The starting design is a nanobody (VHH) modelled against 3-dehydroquinate dehydratase from Gammaproteobacteria, where it lies along the C-terminal helix and a neighbouring strand. All structures are computed, and every gain, loss or retention of binding is predicted rather than measured.

Target sequence: MTILLIRHTPSNAVPDASPLPLPARVAGHRLACRDCDSLPALVRCLQRAQRSRPALVLIATAAVDAPQWARYGQALRTALEDLPAPYIEMASNDDDALDEHLHPQHAPAARVVCSSGRQDACRLSLAIAAHRLQAVEG

Starting nanobody sequence: QVQLVESGGGMVQPGGSLRLSCAASGFTFSNYFMSWVRRAPGKGPEWVSTIFWDGKNANYADSVKGRFTISRDNAKNTLYLQMNSLKPEDTALYYCAALSLDEDHPHWGQGTQVTVSS

Here is the predicted structure of the unmutated complex.
């Protein structure tokens, strides 16, 4: 089974200064990574995830301006609502969260904001995903 | 050998409070994310909260935000969950869980029962 991490990183974004490698597996699930450099690309990544059916999706969203929300928001909301898997969003603050702008009927399972950096937010989100997906013994 | 032992569960009336504890041994506690997960009768596991190893970053399920507080004491190898304003829907078996991203499997405790009823 697969956990899918989708990173929305606009092509003009500043690269992460200290990237650490992500594990290949988390709690018995394969971790797959997709990078998207625009909101239309993010919509396409979500549409592909509807077919590939990962066990859980993590979405890291960069800041997006109001014209882009207006232009692409409906398509993005529909793609989230059609996603058959639970998803966790990672945002730099609550204003950047997809749920805050789109209010999809399929709400995120969690929103993770971590001021200590994107890598820590990702690690915390993976820990949450692992605990949500593991069967409880006994 | 890894052990996680929960305590502090019990019966309370709606609006009451409980503090859960989880004593950990057999691993380097400060290297692990710690979580609370609950299982209500007839339902699958529901994630409640996770805290980063530094004790400063935590996240909560929407159903418990503002009412529950996760904390850890790395010197005592202990995880806590302060539960306030308890509701009947909080009734569940509460499990402590530990995860290192270097391992394939989380470690789980046996759980402590919390029952909220009038």
């Amino acid at each position: 089974m697969t956990i899918l991490l989708i990173r929305h990183t606009p092509s003009n974004a500043v690269p992460d200064a200290s990237p650490l490698p992500l594990p290949a597996r988390v709690a018995g699930h394969r971790l797959a990574c997709r990078d998207c450099d625009s909101l239309p690309a993010l919509v396409r990544c979500l549409q592909r995830a509807q077919r590939s059916r990962p066990a859980l999706v993590l979405i890291a969203t960069a800041a997006v301006d109001a014209p882009q929300w207006a232009r692409y928001g409906q398509a993005l909301r529909t793609a989230l609502e059609d996603l058959p898997a639970p998803y966790i969003e990672m945002a730099s603050n609550d204003d950047d969260a997809l749920d805050e702008h789109l209010h999809p009927q399929h709400a995120p399972a969690a929103r993770v904001v971590c001021s200590s950096g994107r890598q820590d937010a990702c690690r915390l989100s993976l820990a949450i995903a692992a605990h949500r997906l593991q069967a409880v013994e006994g | 050998q890894v052990q996680l032992v929960e305590s502090g569960g019990g019966m309370v009336q709606p609006g009451g409070s409980l503090r859960l504890s989880c004593a950990a041994s057999g691993f380097t506690f400060s290297n692990y994310f710690m979580s609370w997960v609950r299982r209500a009768p007839g339902k699958g596991p529901e994630w409640v909260s996770t805290i980063f190893w530094d004790g400063k970053n935590a996240n909560y399920a929407d159903s418990v935000k503002g009412r529950f507080t996760i904390s850890r004491d790395n010197a005592k190898n202990t995880l806590y969950l302060q539960m306030n304003s308890l509701k009947p829907e909080d009734t569940a078996l509460y499990y402590c869980a530990a995860l290192s991203l270097d391992e394939d499997h989380p470690h789980w405790g046996q759980g402590t029962q919390v029952t909220v009823s009038s």

Numbering is sequential along each chain and follows no antibody scheme. Binder residues Phe33 (CDR1), Trp47 (framework), Thr50 (CDR2), Leu99 and Leu101 (CDR3) cover a largely nonpolar helix face that includes target Leu124, Leu126, Ala127 and Ile128. Target Arg123 lies at one end of this face and target His131 at the other. Beside the helix, binder Asn59 and Asp104 form hydrogen bonds to the target's backbone. Each mutant is built on and compared with the baseline, the best design up to that point, and all substitutions are in the binder.

## Mutant 1: Leu101→Tyr

Consider Leu101→Tyr in CDR3. Relative to the baseline, predicted affinity is sharply lowered. Leucine rests against target Arg123 and Leu126, whereas the tyrosine mutant cannot be placed reliably on the target. A longer, rigid ring may not fit where the branched aliphatic chain does.

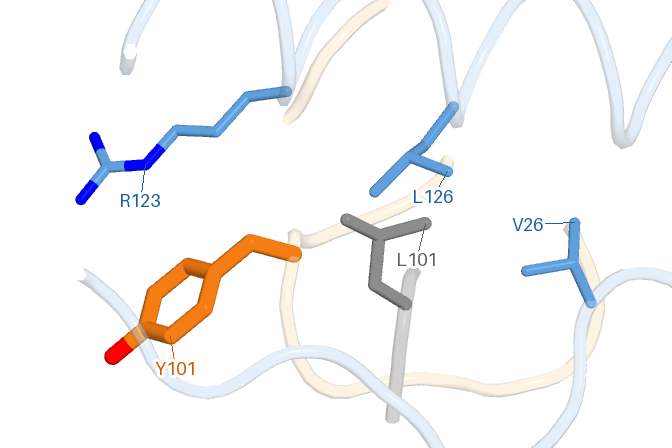
Leu101→Tyr with target Val26, Arg123 and Leu126, showing the old side chain in gray, the new one in orange and target residues in blue. Dashes in these pictures mark polar contacts in a single prediction; the description keeps to bonds found in a majority of the models.

## Mutant 2: Phe33→Val

Taken on its own, Phe33→Val is predicted to disfavor binding strongly. The CDR1 ring spans target Arg123, Leu124 and Ala127, and no dependable complex emerges without it. Valine is also hydrophobic, but is probably too short to cover this turn of helix.

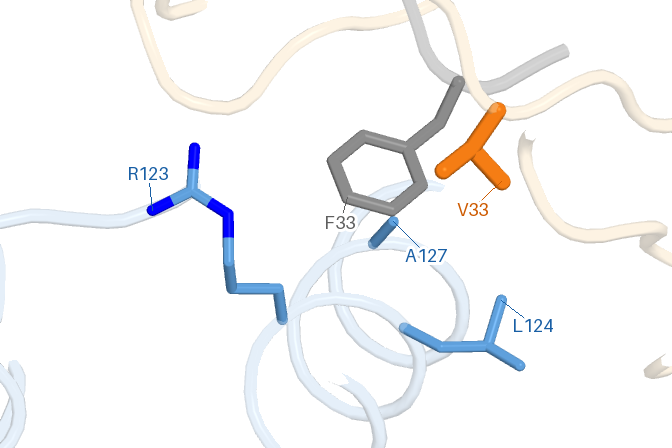
Phe33→Val with target Arg123, Leu124 and Ala127.

## Mutant 3: Ala97→Glu/Asp104→Glu

Ala97→Glu/Asp104→Glu in CDR3 is expected to lower affinity greatly. In the baseline, Ala97 touches target His131 and Asp104 makes a backbone-to-backbone hydrogen bond with target Gly28. The mutant's placement is uncertain. Crowding a carboxylate into the alanine's space is a plausible cause, although the two effects cannot be separated.

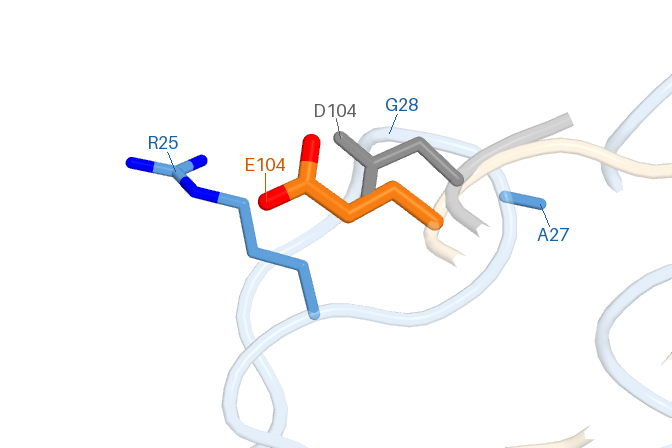
Asp104→Glu with target Arg25, Ala27 and Gly28.

## Mutant 4: Thr50→Val/Leu99→Phe

With Thr50→Val/Leu99→Phe, predicted affinity is neither appreciably raised nor lowered. Valine, similar in shape to threonine, keeps the CDR2 contacts with target Leu124 and Ile128. Phe99 retains target Ala127 and His131 and also reaches Ala130. Elsewhere, binder Phe52, Asn59 and His105 pick up target Arg123, Val112 and Ala27, respectively, while binder Trp47 loses target Arg132. The added packing brings no clear benefit, and the pair is not carried forward.

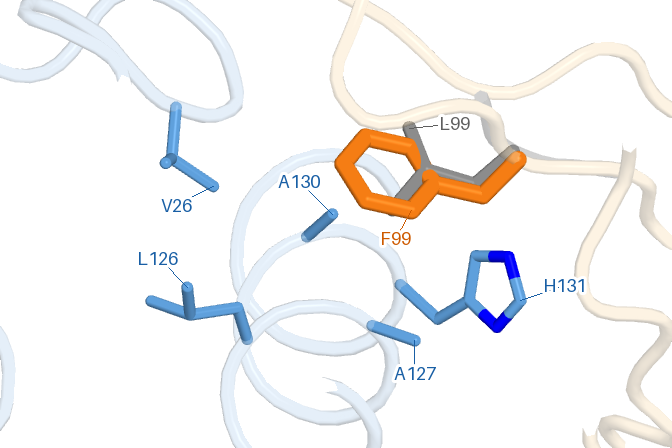
Leu99→Phe with target Val26, Leu126, Ala127, Ala130 and His131.

## Mutant 5: Ser35→Gln

By itself, Ser35→Gln appears to disfavor modelled binding heavily. This CDR1 serine sits against target His131 and hydrogen-bonds to it. Glutamine can also form hydrogen bonds, but its extra length probably overshoots so close a partner, and the mutant has no well-defined bound arrangement.

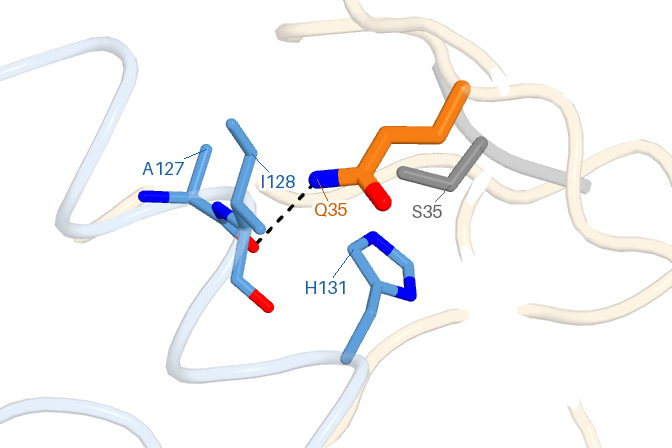
Ser35→Gln with target Ala127, Ile128 and His131.

## Mutant 6: Asp104→Ser

Asp104→Ser is expected to leave affinity essentially intact. The backbone hydrogen bond to target Gly28 gives way to glancing contact with target Ala27, Gly28 and Gln134. Neither that bond nor the negative charge seems essential in this setting, but with no gain the baseline keeps aspartate.

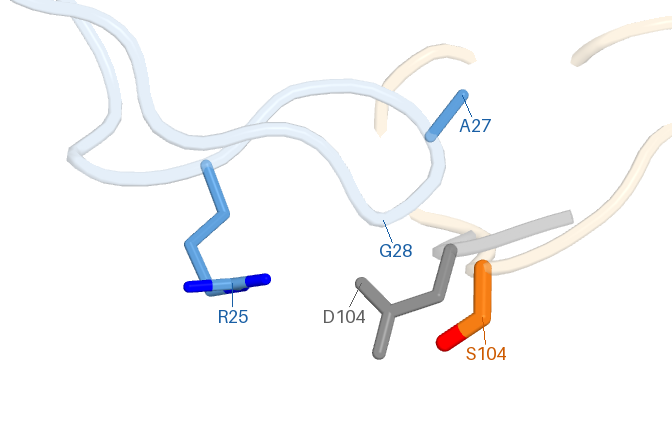
Asp104→Ser with target Arg25, Ala27 and Gly28.

## Mutant 7: Asn57→Thr

Consider Asn57→Thr in CDR2. Computed affinity falls far below the baseline. Asparagine lies against target Cys114, just past the end of the strand, and the threonine mutant yields no trustworthy placement. Branching near the backbone may suit this position poorly, but the lost contact alone does not explain so large a drop.

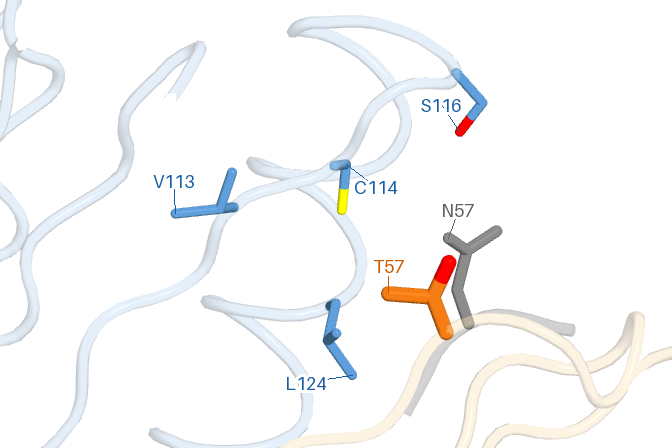
Asn57→Thr with target Val113, Cys114, Ser116 and Leu124.

## Mutant 8: Leu99→Gly

Taken alone, Leu99→Gly is predicted to weaken binding severely. Leucine covers target Ala127 and His131, while the glycine mutant finds no settled position. Removing the side chain presumably leaves a gap over the helix and may also make CDR3 more flexible.

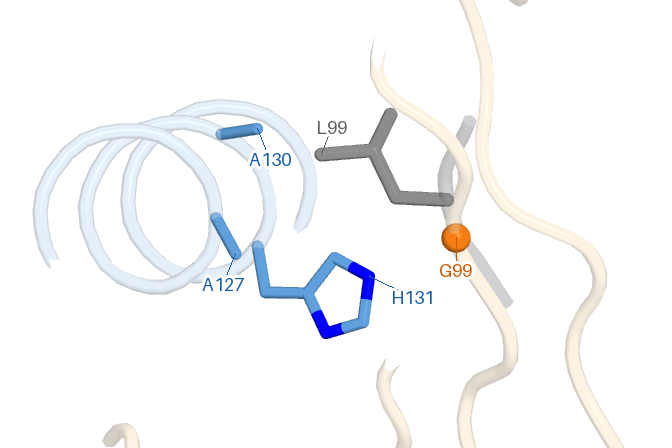
Leu99→Gly with target Ala127, Ala130 and His131.

## Mutant 9: Thr50→Tyr/Ala98→Ser

Thr50→Tyr/Ala98→Ser is expected to lower affinity by a wide margin. Thr50 fits against target Leu124 and Ile128, whereas Ala98 in CDR3 only grazes target His131. The new contacts cannot be assigned with confidence. Tyrosine may be too large for the threonine's space, though the serine could also contribute.

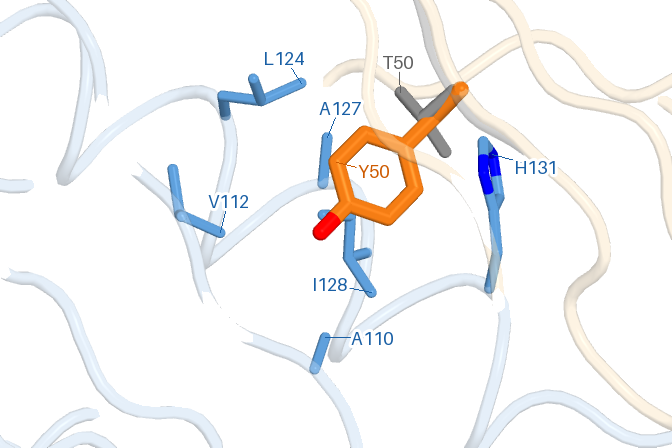
Thr50→Tyr laid onto the baseline pose, with target Ala110, Val112, Leu124, Ala127, Ile128 and His131.

## Mutant 10: Asn59→Asp/Asp104→Thr

For Asn59→Asp/Asp104→Thr, predicted affinity is much lower than the baseline's. Asn59 in CDR2 hydrogen-bonds to the backbone of target Arg111 and touches target Ile128, while Asp104 pairs with target Gly28. No reliable complex is obtained. Aspartate lacks the amide's hydrogen-bond donor, which may matter at the strand, but the earlier tolerance of serine at 104 does not rule out harm from threonine.

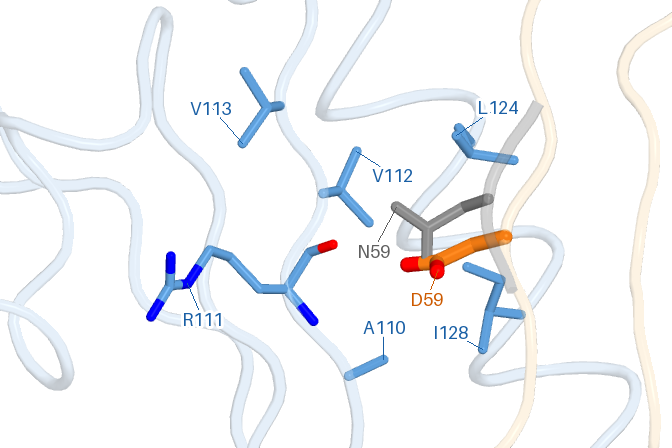
Asn59→Asp with target Ala110, Arg111, Val112, Val113, Leu124 and Ile128.

## Mutant 11: Phe33→Arg/Leu101→His

Taken together, Phe33→Arg/Leu101→His appears strongly unfavorable to computed binding. Both original side chains contact target Arg123 and its nonpolar neighbours, and the mutant's orientation is unresolved. The pair likely sacrifices hydrophobic packing while bringing a positive charge close to the target's arginine.

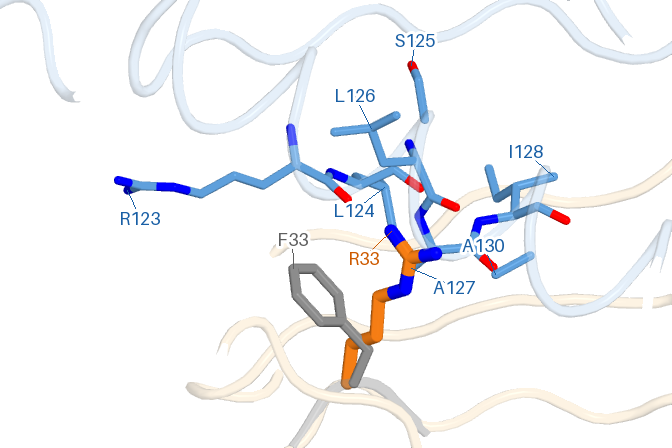
Phe33→Arg laid onto the baseline pose, with target residues including Arg123, Leu124 and Ala127.

## Mutant 12: Ser35→Leu

Ser35→Leu is expected to lower affinity steeply. Leucine cannot reproduce the serine's hydrogen bond to target His131, and no convincing bound structure results. Since polar glutamine also fares badly, small size is probably part of what this position requires.

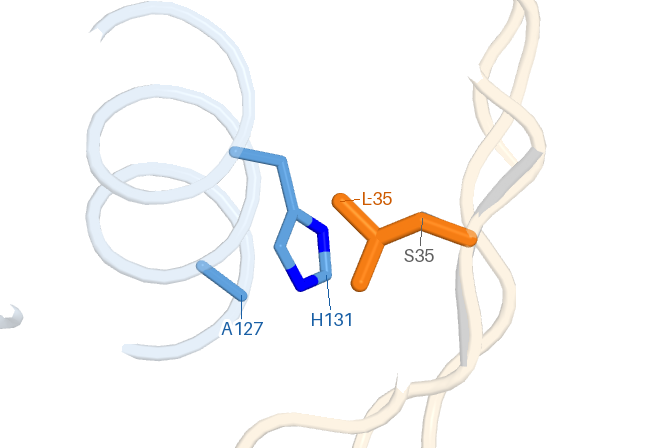
Ser35→Leu laid onto the baseline pose, with target Ala127 and His131.

## Mutant 13: Ala98→Leu

Consider Ala98→Leu. Relative to the baseline, modelled affinity is greatly reduced. Alanine makes only marginal contact with target His131, and the mutant cannot be positioned with certainty, so the contacts offer little explanation. A larger side chain might distort the base of CDR3.

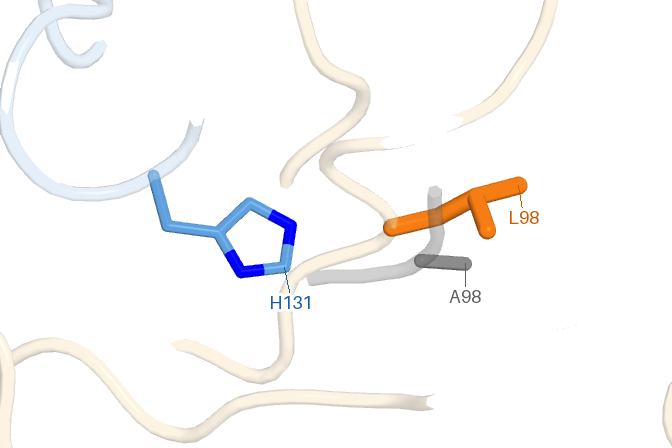
Ala98→Leu laid onto the baseline pose, with target His131.

## Mutant 14: Ala97→Asn/Leu101→Trp

As a pair, Ala97→Asn/Leu101→Trp is predicted to disfavor binding strongly. Ala97 adjoins target His131, and Leu101 adjoins target Arg123 and Leu126. Both side chains grow, and the interface becomes indeterminate. Crowding would agree with the result for tyrosine at 101, but neither substitution is tested alone.

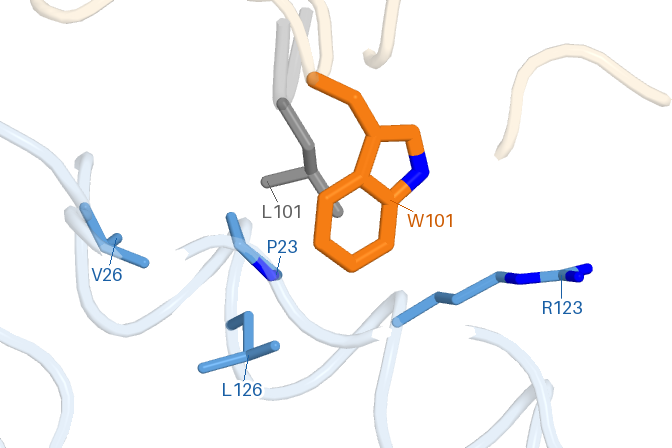
Leu101→Trp with target Pro23, Val26, Arg123 and Leu126.

## Mutant 15: Pro106→Gln

Pro106→Gln in CDR3 is expected to raise affinity for the target. Proline contacts target His131 and Gln134, and glutamine keeps only the latter. The gains lie elsewhere in the loop: binder Asp102 forms a salt bridge with target Arg123, and binder Asp104 hydrogen-bonds to the backbone of target Ala27. Releasing proline's backbone constraint may let CDR3 settle more favorably. This mutant becomes the baseline.

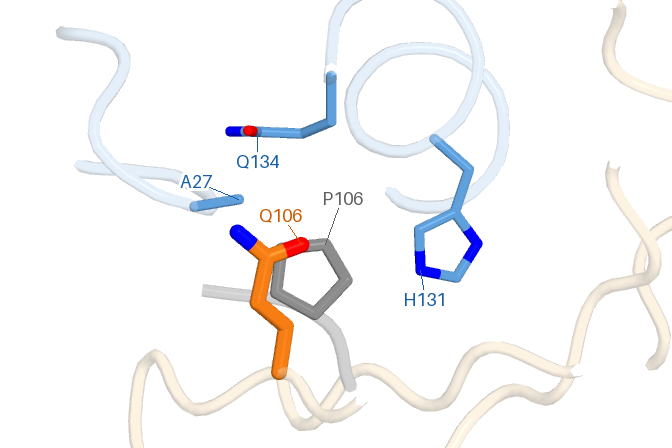
Pro106→Gln with target Ala27, His131 and Gln134.

## Mutant 16: Trp53→Glu/Asp102→Tyr

Consider Trp53→Glu/Asp102→Tyr. Relative to the Gln106 baseline, predicted affinity is raised. Trp53 in CDR2 only brushes target Arg123 in that baseline, whereas Glu53 takes over the salt bridge from Asp102. Tyr102 lies along target Pro21, Leu22 and Pro23 and hydrogen-bonds to the Pro21 backbone.

In addition, binder Leu101 reaches target Pro23, the backbone of binder Ala98 hydrogen-bonds to target His131, and binder Trp47 exchanges target Arg132 for Ala110. The substitutions may be complementary, with one maintaining the charge pair while the other extends the interface, but their separate contributions are unknown. Both are carried forward.

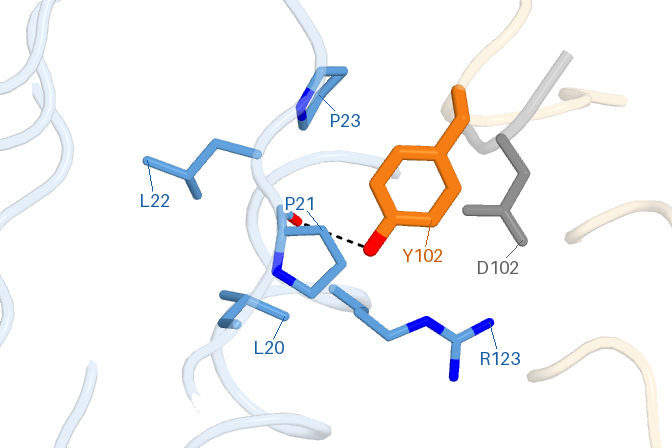
Asp102→Tyr with target Leu20, Pro21, Leu22, Pro23 and Arg123.

## Mutant 17: Phe33→Glu/Ala98→Thr

In combination, Phe33→Glu/Ala98→Thr appears to disfavor modelled binding heavily. Glu33 forms a salt bridge with target Arg123 but gives up the ring's packing on target Leu124 and Ala127. Thr98 loses the backbone hydrogen bond to target His131.

Binder Val37, Trp47 and Asn57 gain contacts with target His131, Leu124 and Asp120, respectively, but binder Asn59 leaves target Arg111 and Ile128, and binder Ala97 leaves target His131. The new charge pair apparently cannot compensate for these losses, and the baseline is unchanged.

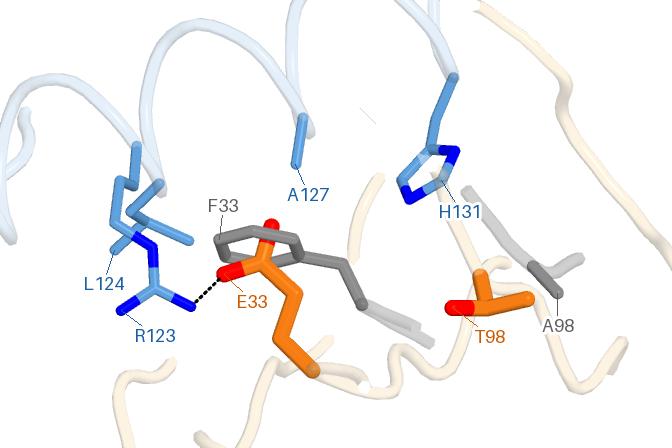
Phe33→Glu/Ala98→Thr with target Arg123, Leu124, Ala127 and His131.

## Mutant 18: Phe52→Ser

Phe52→Ser in CDR2 is expected to raise affinity. Phenylalanine contacts target Cys114, Asp120 and Leu124, whereas serine scarcely reaches Leu124. Reduced contact does not itself explain the gain. The small polar side chain may relieve crowding or be a better neighbour for the target's charged Asp120. The substitution is retained.

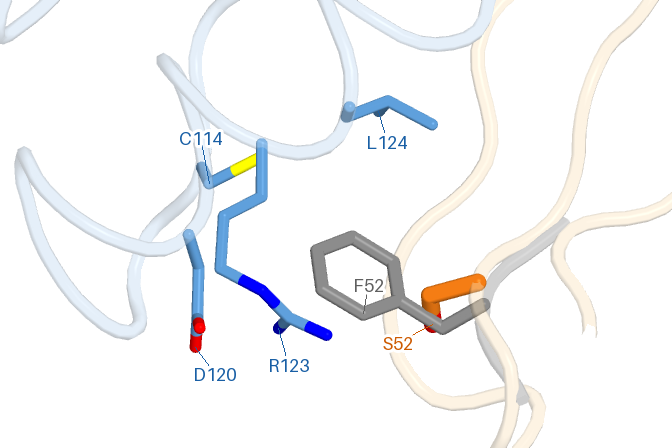
Phe52→Ser with target Cys114, Asp120, Arg123 and Leu124.

## The final design and the target's preferences

Mutant 18 is the best design overall. It carries Phe52→Ser/Trp53→Glu/Asp102→Tyr/Pro106→Gln and is predicted to bind far better than the starting design, with a confidently modelled interface.

Final nanobody sequence: QVQLVESGGGMVQPGGSLRLSCAASGFTFSNYFMSWVRRAPGKGPEWVSTISEDGKNANYADSVKGRFTISRDNAKNTLYLQMNSLKPEDTALYYCAALSLYEDHQHWGQGTQVTVSS

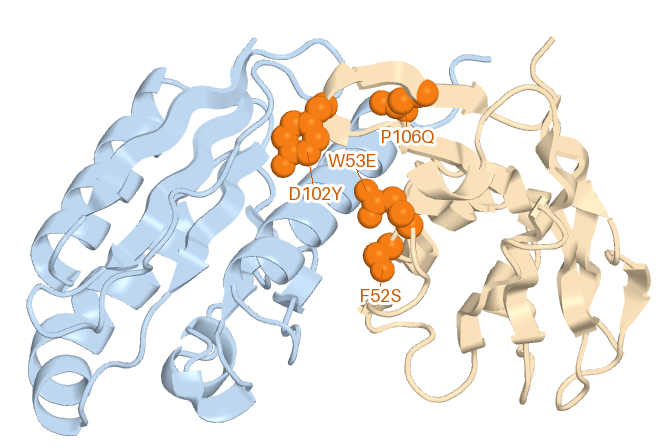
The final complex, with the target in pale blue, the binder in pale orange and the side chains that differ from the start as orange spheres.

The predictions favor close hydrophobic coverage of the target helix, with an aromatic ring at binder position 33, a substantial nonpolar side chain at 99, leucine at 101 and a compact residue at 50. Valine at 50 and phenylalanine at 99 are tolerated together. Around target His131, they favor small binder residues: a hydrogen-bonding serine at 35 and alanines at 97 and 98. Binder Asn57 and Asn59 hold the adjacent strand and loop, with hydrogen bonds in the final model to target Ser116 and the Arg111 backbone, while framework Trp47 and Trp108 add packing along the helix.

At the rim, the favored binder has serine at 52, glutamine in place of proline at 106, and Glu53 facing target Arg123 in combination with Tyr102 on the target's Pro21–Pro23 loop. Binder position 104 accepts serine in the starting background. The predictions argue against shrinking 33 or 99, enlarging 35, 98 or 101, or placing threonine at 57. On the less direct evidence of paired substitutions, they also discourage bulk at 50 or 97, aspartate at 59, and trading the ring at 33 for a charge.